# How substitutions shape an antibody's fit to a START-like domain

The starting design is an antibody Fv that sits against the strands of a START-like domain-containing protein. Every structure and binding effect here is predicted by computation; none is measured in a laboratory.

Target: MSEKVQFTLEYEVKSSPRILYSFISEPNGLAQWFADEVHYRDQVYSFKWDDGEEKKAKKVLAKENKQIRFAWLDGDEGYYFDMEISKDELTNDVALIITDFSRQENLKDRQLIWDNQIDTLLSVVGA

Starting design: VH: QITLKESGPTLVKPTQTLTLTCTFSGFSLNTADIGVSWIRQPPGKALEWLASILYNDFKDYNPSLKSRLTVTKDTSKNQVVLTMTNMDPVDTATYYCARGDVYILDYWGQGTLVTVSS VL: DIQMTQSPSSLSTSVGDRVTITCRASQDIYDDVAWYQQKPGKAPKLLIYDATKLQSGVASRFSGSGSGTDFTFTISSLQPEDVATYFCQQDRNPPLTFGQGTKLEIK

Modelled complex:
């Protein structure tokens, strides 16, 4: 019943923005770390996890090699998640900035889920 | 060459519904990540974003006006239509449609002045 | 909503001068700022996007800088055709919001 609050996480990623963007924007890339199955059909992304959860989203913002946003459908309308790639011009460090929404009481659990998903992402972009 | 043009009534009475059509050429709203936005500018005032509609039929509205706005598209006609209900004199403005990668508005129509008065 | 506070509201200067206009966002918007030029009776024209990137076909005397909450738009050497009103816009989160504008005139 509580409304979801916005939160932002930042992760260092040892990858070029172009390579990282392919993993956060393409169904085959997302399926390697974000969800167990990712399908794109009729301009709708479908994310499916092994626990049987399925969520659908529309891509509502895409800046090549920089940012992508997925707006949820089916019960979570008005909420989204956003992934932005930031490159420090002085150090060439690359960061992935995650914006997501969660109920306040679930915030720590949601952050732990992101941590685990990002650990997988880091392993596949580093391979 | 990308162009957009707004059309519709230039004078409406208070409480009437405004319908504006954006007709565009030089691009398709079937192209991934492309959208059309409606923006208005009251005389001498700042621009105000009203609504956007994307290639995948995602629609986004200014929350302060959402109950009054509807945006639709007809991709085969290269048209986007804005409907705004219950017009009031404070809604007098130049109305623009613009194309963009959603929120980066790189091509704008010339705009159409809509005056709301008795 | 993200507020964009633009300054100055008007500016009068000479041809050849360096012009600086600033925008401040009410929250961190990273580099999600665009700058537009609007001449009287005309639609806005995009000059700068992503805080620093020059739109195709825009003269190189225009530039942008900044990140986070503080952004700057610069005309390195003012030309007569640059008389216009200039707007910043954040594109981080809807509703999209614009600065109130800076009216630029030549003395």
């Amino acid at each position: 019943m509580s409304e979801k609050v916005q939160f932002t996480l930042e992760y260092e990623v040892k990858s070029s923005p172009r390579i990282l963007y392919s993993f956060i924007s393409e169904p085959n890339g997302l399926a390697q770390w974000f969800a167990d199955e990712v399908h794109y059909r009729d301009q709708v992304y479908s994310f499916k996890w092994d626990d049987g959860e399925e969520k659908k989203a529309k891509k509502v913002l895409a800046k090549e090699n920089k940012q992508i946003r997925f707006a949820w459908l089916d019960g979570d309308e008005g909420y989204y998640f956003d992934m932005e790639i930031s490159k420090d011009e002085l150090t060439n460090d690359v960061a992935l900035i995650i914006t997501d929404f969660s109920r306040q009481e679930n915030l720590k659990d949601r952050q732990l889920i992101w941590d685990n998903q990002i650990d997988t992402l880091l392993s596949v972009v580093g391979a | 060459q990308i162009t957009l043009k707004e059309s519709g009534p230039t004078l409406v009475k208070p409480t009437q519904t405004l319908t504006l059509t954006c007709t565009f050429s030089g691009f398709s709203l079937n192209t991934a990540d492309i959208g059309v936005s409606w923006i208005r500018q009251p005389p001498g005032k700042a621009l105000e974003w009203l609504a956007s509609i994307l290639y995948n039929d995602f629609k986004d509205y200014n929350p302060s006006l959402k109950s009054r706005l509807t945006v639709t598209k007809d991709t085969s006609k290269n048209q986007v239509v804005l409907t705004m209900t219950n017009m009031d004199p404070v809604d007098t403005a130049t109305y623009y449609c613009a194309r963009g990668d959603v929120y980066i508005l790189d091509y704008w129509g010339q705009g159409t002045l809509v005056t709301v008065s008795s | 909503d993200i507020q964009m506070t633009q300054s100055p509201s008007s500016l009068s200067t000479s041809v050849g001068d360096r012009v600086t206009i600033t925008c401040r966002a009410s929250q961190d918007i990273y580099d999600d700022v665009a700058w537009y030029q609007q001449k009287p009776g005309k639609a806005p024209k995009l000059l700068i996007y992503d805080a620093t990137k020059l739109q195709s076909g825009v003269a190189s005397r225009f530039s942008g800088s900044g990140s986070g909450t503080d952004f700057t738009f610069t005309i390195s050497s003012l030309q007569p055709e640059d008389v216009a009103t200039y707007f910043c816009q954040q594109d981080r989160n809807p509703p999209l919001t614009f600065g109130q504008g800076t009216k630029l005139e030549i003395k």

Residues are numbered sequentially along each chain. Heavy-chain Leu54, Phe58 and Val102 gather around target Val60, while heavy-chain Asp33 pairs with target Lys59. Light-chain aspartates form salt bridges with target Lys63 and Lys66, and light-chain Arg92 pairs with target Glu84.

Each step makes one substitution in the reference, the best design so far, and is compared with it.

## Tryptophan in place of light-chain Tyr30

Tyr30 rests against target Ile97. Is the antibody predicted to bind better with tryptophan here?

Prediction: No, far worse. No reliable binding arrangement emerges, so the cause is uncertain; the rigid double ring may fit poorly here.

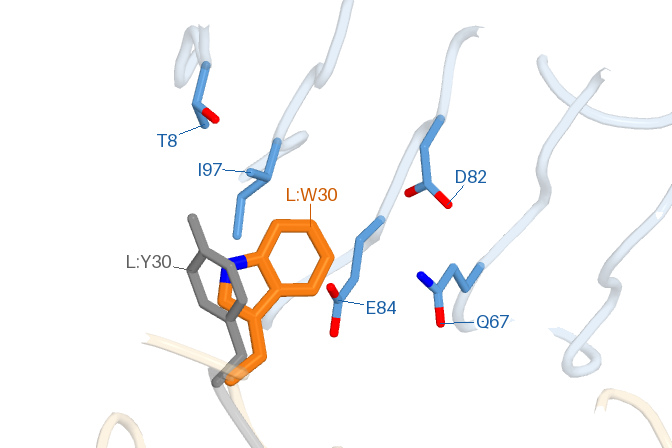
Tryptophan (orange) in place of light-chain Tyr30 (gray), overlaid on the reference pose, with target Gln67, Glu84 and Ile97 in blue. The close-ups each come from a single predicted structure, whose polar contacts are dashed; the text counts only contacts that most of the models share.

## Arginine in place of heavy-chain Asn56

Asn56 touches target Gln43 and makes backbone-mediated hydrogen bonds with target Lys58 and Lys59. True or false: the arginine variant is predicted to bind less tightly than the reference.

Prediction: True, much less tightly. Its placement is uncertain. A long cation probably cannot reproduce asparagine's close hydrogen bonding, and the lysines may repel it.

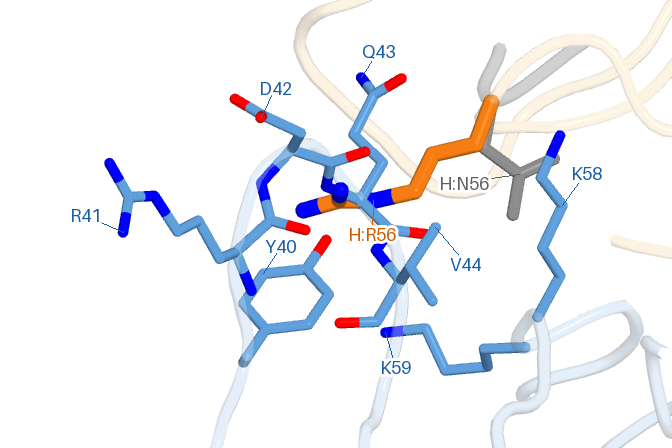
Arginine in place of heavy-chain Asn56, overlaid on the reference pose near target Gln43, Lys58 and Lys59.

## Phenylalanine in place of heavy-chain Asp60

Asp60 has no lasting contact with the target. Should we expect tighter or looser binding with phenylalanine?

Prediction: Much tighter, and this becomes the reference. The ring settles against target Val60, and heavy-chain Phe58 gains contact with target Lys58. Heavy-chain Ile104 leaves target Lys63, light-chain Tyr30 leaves target Ile97, and light-chain Asp32 no longer sits near the like-charged target Glu84. Better hydrophobic cover for the valine plausibly outweighs the lost packing.

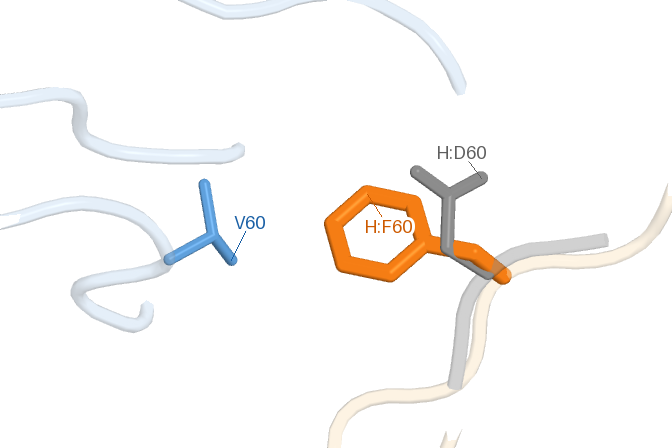
Phenylalanine in place of heavy-chain Asp60, with target Val60.

## Glycine in place of heavy-chain Leu54

Leu54 also lies against target Val60. What happens to predicted binding if we go with glycine?

Prediction: It gets far weaker, and no dependable complex emerges. Glycine removes the side chain that meets the valine, which probably leaves a gap and may loosen the loop.

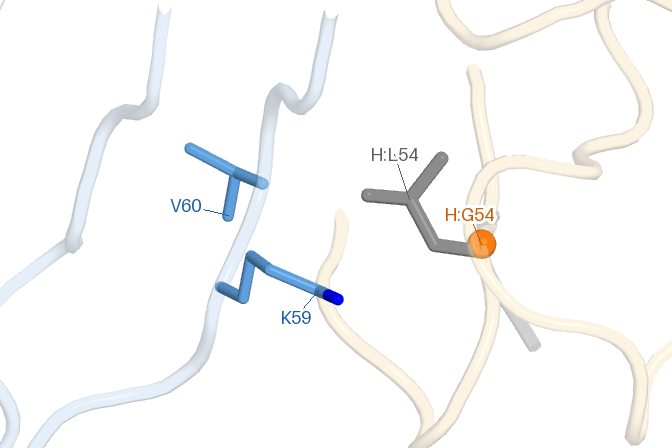
Glycine in place of heavy-chain Leu54, overlaid on the reference pose near target Lys59 and Val60.

## Leucine in place of light-chain Arg92

Arg92 forms a salt bridge with target Glu84, and its backbone hydrogen-bonds to target Arg69. Does the modelled antibody bind better with leucine?

Prediction: No, far worse. The variant cannot be placed with confidence. Leucine has no charge to offer the glutamate, so the missing salt bridge is a likely cause.

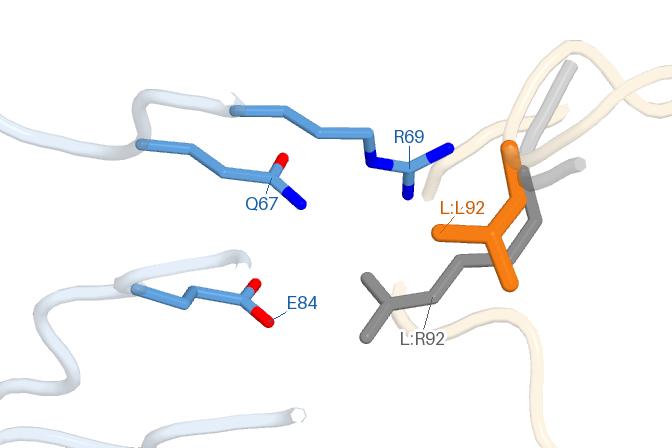
Leucine in place of light-chain Arg92, overlaid on the reference pose near target Gln67, Arg69 and Glu84.

## Glutamate in place of light-chain Arg92

The reference still has Arg92 linked to target Arg69 and Glu84. True or false: the glutamate variant is expected to bind less tightly.

Prediction: True, by a wide margin, and again without a trustworthy structure. Reversing the charge presumably turns attraction to target Glu84 into repulsion.

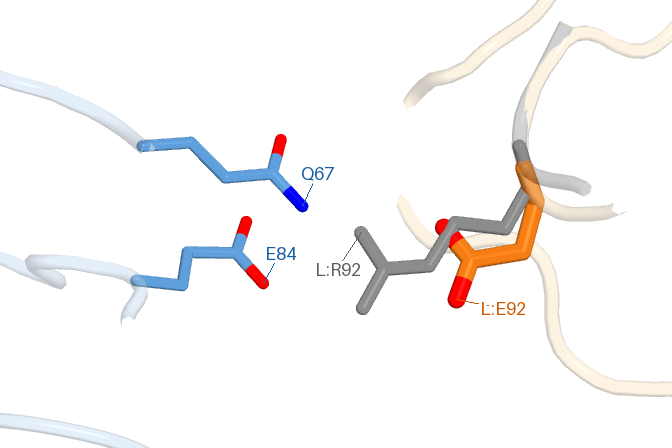
Glutamate in place of light-chain Arg92, overlaid on the reference pose near target Gln67 and Glu84.

## Tryptophan in place of heavy-chain Phe58

Phe58 nestles among target Lys58, Val60 and Ala71. Is computed binding tighter or looser with tryptophan?

Prediction: Much looser. The new contacts cannot be read reliably, but a site that suits a single ring may lack room for a larger one. Aromatic residues are not always interchangeable.

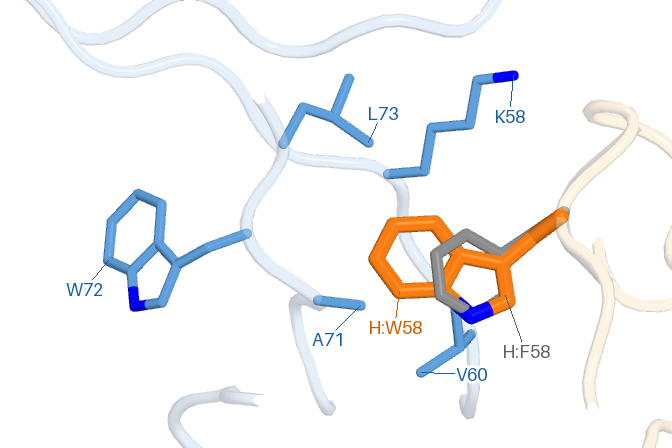
Tryptophan in place of heavy-chain Phe58, overlaid on the reference pose near target Lys58, Val60, Ala71 and Leu73.

## Arginine in place of light-chain Tyr30

In the current reference, Tyr30 has no consistent partner on the target. What happens to predicted binding with arginine?

Prediction: It improves, and Arg30 is carried forward. It lies against target Glu84 and forms a salt bridge with it. A flexible, positive side chain seems to suit this acidic spot in a way that neither tyrosine nor tryptophan does.

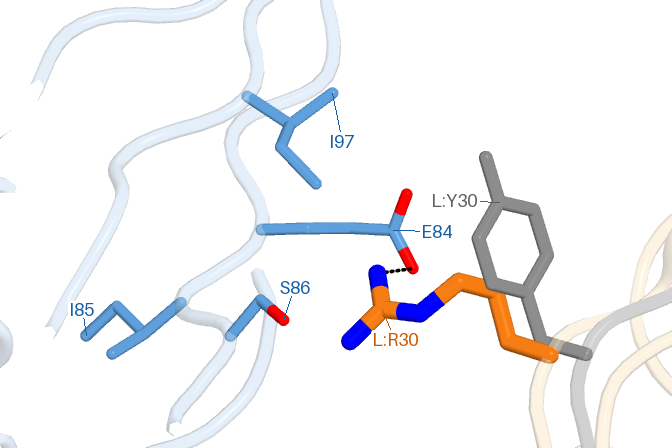
Arginine in place of light-chain Tyr30, with target Glu84, Ile85, Ser86 and Ile97.

## Tyrosine in place of heavy-chain Phe60

Phe60 presses against target Val60. Is the antibody expected to bind better with tyrosine?

Prediction: No, about the same, so phenylalanine stays. Tyrosine only grazes the valine. Either ring appears to serve better than the original aspartate, and the hydroxyl brings no evident benefit.

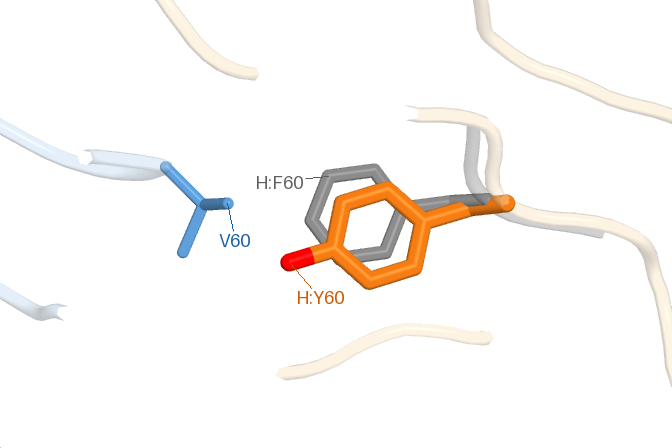
Tyrosine in place of heavy-chain Phe60, with target Val60.

## Isoleucine in place of heavy-chain Asp101

Asp101 just brushes target Ala62. True or false: the isoleucine variant is predicted to bind less tightly than the reference.

Prediction: False; binding is roughly equal, and aspartate stays. Isoleucine finds no stable contact, although heavy-chain Val102 now reaches target Lys63. Position 101 seems to contribute little directly.

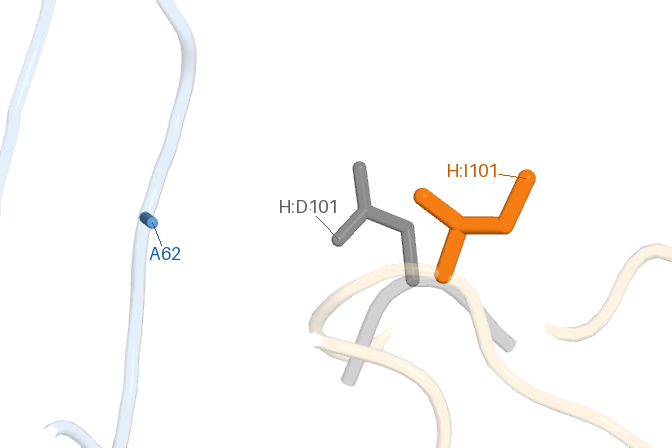
Isoleucine in place of heavy-chain Asp101, with target Ala62.

## Threonine in place of heavy-chain Asn30

Asn30 makes only glancing contact with target Gln43. Is modelled binding tighter or looser with threonine?

Prediction: Neither, really, and the reference stands. Threonine touches the glutamine just as faintly. Exchanging small polar residues at the rim probably changes too little to matter.

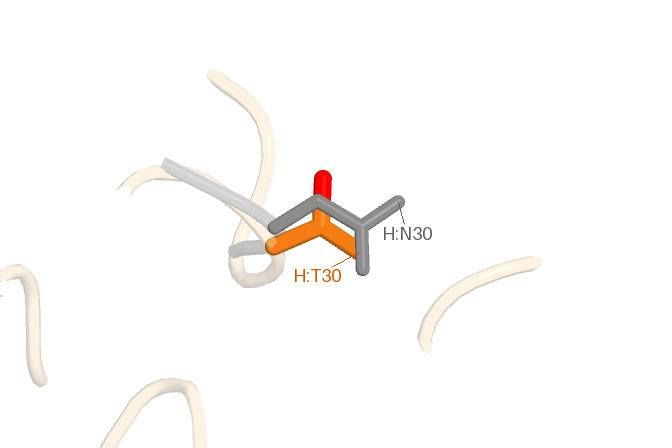
Threonine in place of heavy-chain Asn30, with no target residue near enough to be drawn.

## Tyrosine in place of heavy-chain Leu54

Leu54 still meets target Val60. What happens to computed binding if we go with tyrosine?

Prediction: It gets much weaker, with no convincing placement on the target. Taken with glycine, this suggests a need for the right size and shape: glycine offers too little, and tyrosine probably crowds the site.

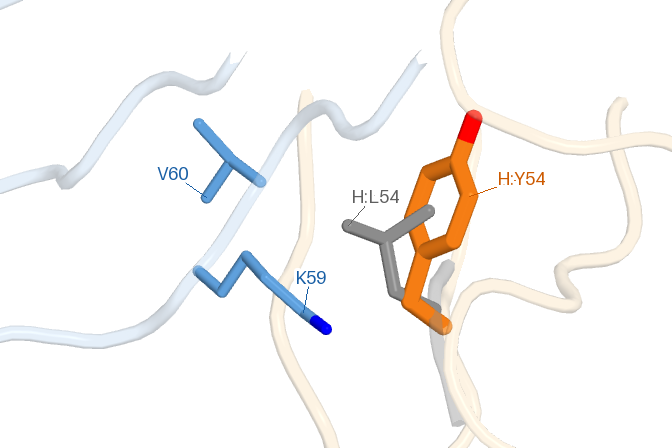
Tyrosine in place of heavy-chain Leu54, overlaid on the reference pose near target Lys59 and Val60.

## Asparagine in place of heavy-chain Val102

Val102 makes hydrophobic contact with target Leu61. Is the antibody predicted to bind better with asparagine?

Prediction: Yes, better, and Asn102 joins the reference. It hydrogen-bonds to the backbone of target Ala62 and rests against target Lys63, while heavy-chain Tyr103 gains a hydrogen bond to the backbone of target Val60. This strand apparently offers polar backbone groups that an amide can engage and valine's side chain cannot.

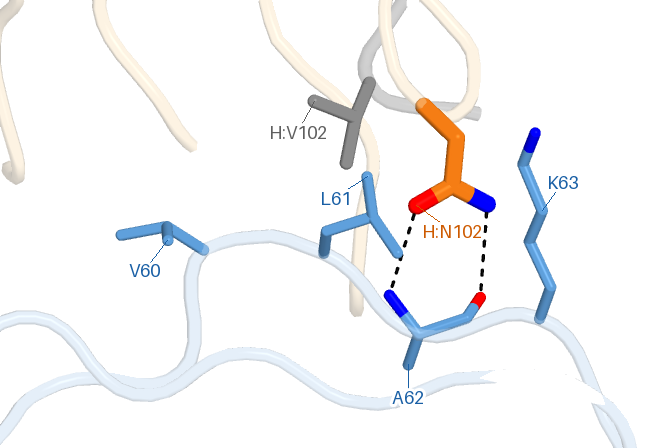
Asparagine in place of heavy-chain Val102, with target Val60, Leu61, Ala62 and Lys63.

## Tryptophan in place of heavy-chain Asp57

Asp57 scarcely reaches target Lys58. True or false: the tryptophan variant is expected to bind less tightly than the reference.

Prediction: True, it binds less tightly. The ring only skims target Gln43 and Lys58, so the contacts do not explain the loss. Aspartate may help through longer-range attraction to the lysine, or by shaping its own loop.

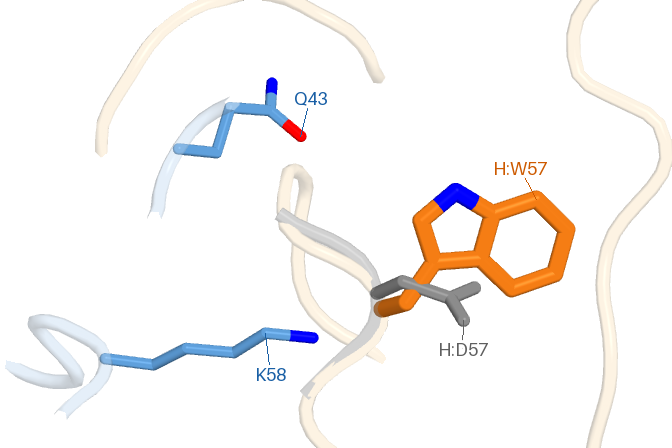
Tryptophan in place of heavy-chain Asp57, with target Gln43 and Lys58.

## Phenylalanine in place of heavy-chain Tyr103

Tyr103 leans on target Leu61 and hydrogen-bonds to the backbone of target Val60. Should we expect tighter or looser binding with phenylalanine?

Prediction: Neither, really, so tyrosine stays. Phenylalanine loses the hydrogen bond but keeps the leucine contact. That bond may bring little net gain, since its partners can also bond with water.

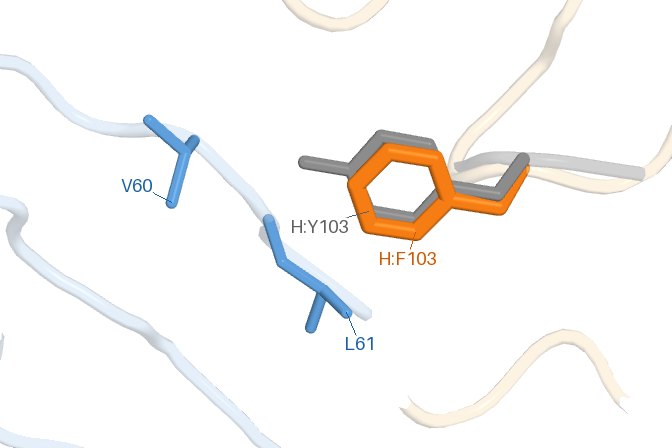
Phenylalanine in place of heavy-chain Tyr103, with target Val60 and Leu61.

## Glutamate in place of light-chain Arg92, in the updated reference

Arg92 still engages target Arg69 and Glu84, but the reference now includes light-chain Arg30 and heavy-chain Asn102. What happens to predicted binding with glutamate in this setting?

Prediction: It gets weaker, though less drastically than before, and arginine stays. The backbone hydrogen bond to target Arg69 survives, while the salt bridge disappears. The contacts gained in the meantime may cushion that loss.

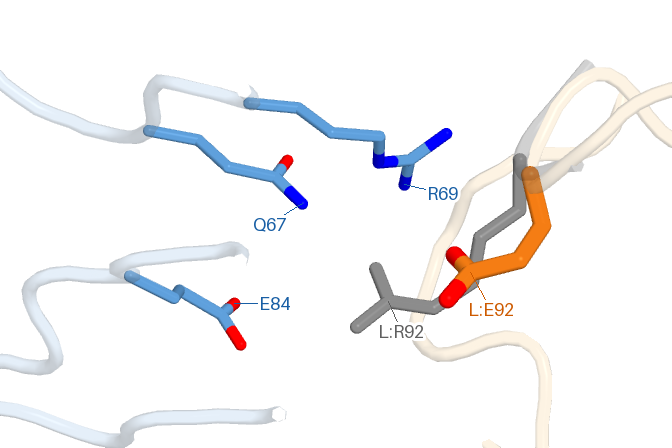
Glutamate in place of light-chain Arg92, with target Gln67, Arg69 and Glu84.

## The best design and what the target favors

The best design has phenylalanine in place of heavy-chain Asp60, asparagine in place of heavy-chain Val102 and arginine in place of light-chain Tyr30. It is predicted to bind far better than the start, with a confidently modelled interface.

Final design: VH: QITLKESGPTLVKPTQTLTLTCTFSGFSLNTADIGVSWIRQPPGKALEWLASILYNDFKFYNPSLKSRLTVTKDTSKNQVVLTMTNMDPVDTATYYCARGDNYILDYWGQGTLVTVSS VL: DIQMTQSPSSLSTSVGDRVTITCRASQDIRDDVAWYQQKPGKAPKLLIYDATKLQSGVASRFSGSGSGTDFTFTISSLQPEDVATYFCQQDRNPPLTFGQGTKLEIK

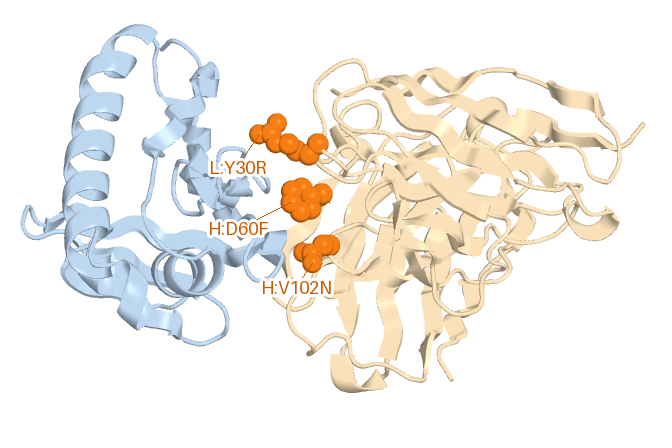
The final complex, with the target in pale blue, the antibody in pale orange and the substituted side chains as orange spheres.

Around target Val60, the predictions favor well-fitted hydrophobic side chains on the heavy chain: leucine at 54, phenylalanine at 58, and phenylalanine or tyrosine at 60. Along the same strand, they favor heavy-chain asparagines at 56 and 102 to bond with the target's backbone, and accept either ring at 103 against target Leu61.

At target Glu84, they favor positive charge, supplied by light-chain arginines at 30 and 92. Heavy-chain Asp33 and light-chain Asp31 and Asp32 keep their salt bridges to target lysines, although no step tests them. The substitutions tried at heavy-chain 30 and 101, on the rim, make little difference.

The predictions argue against shrinking heavy-chain Leu54 to glycine, putting bulkier rings at heavy-chain 54, 57 or 58 or light-chain 30, placing arginine at heavy-chain 56, and removing or reversing the charge of light-chain Arg92.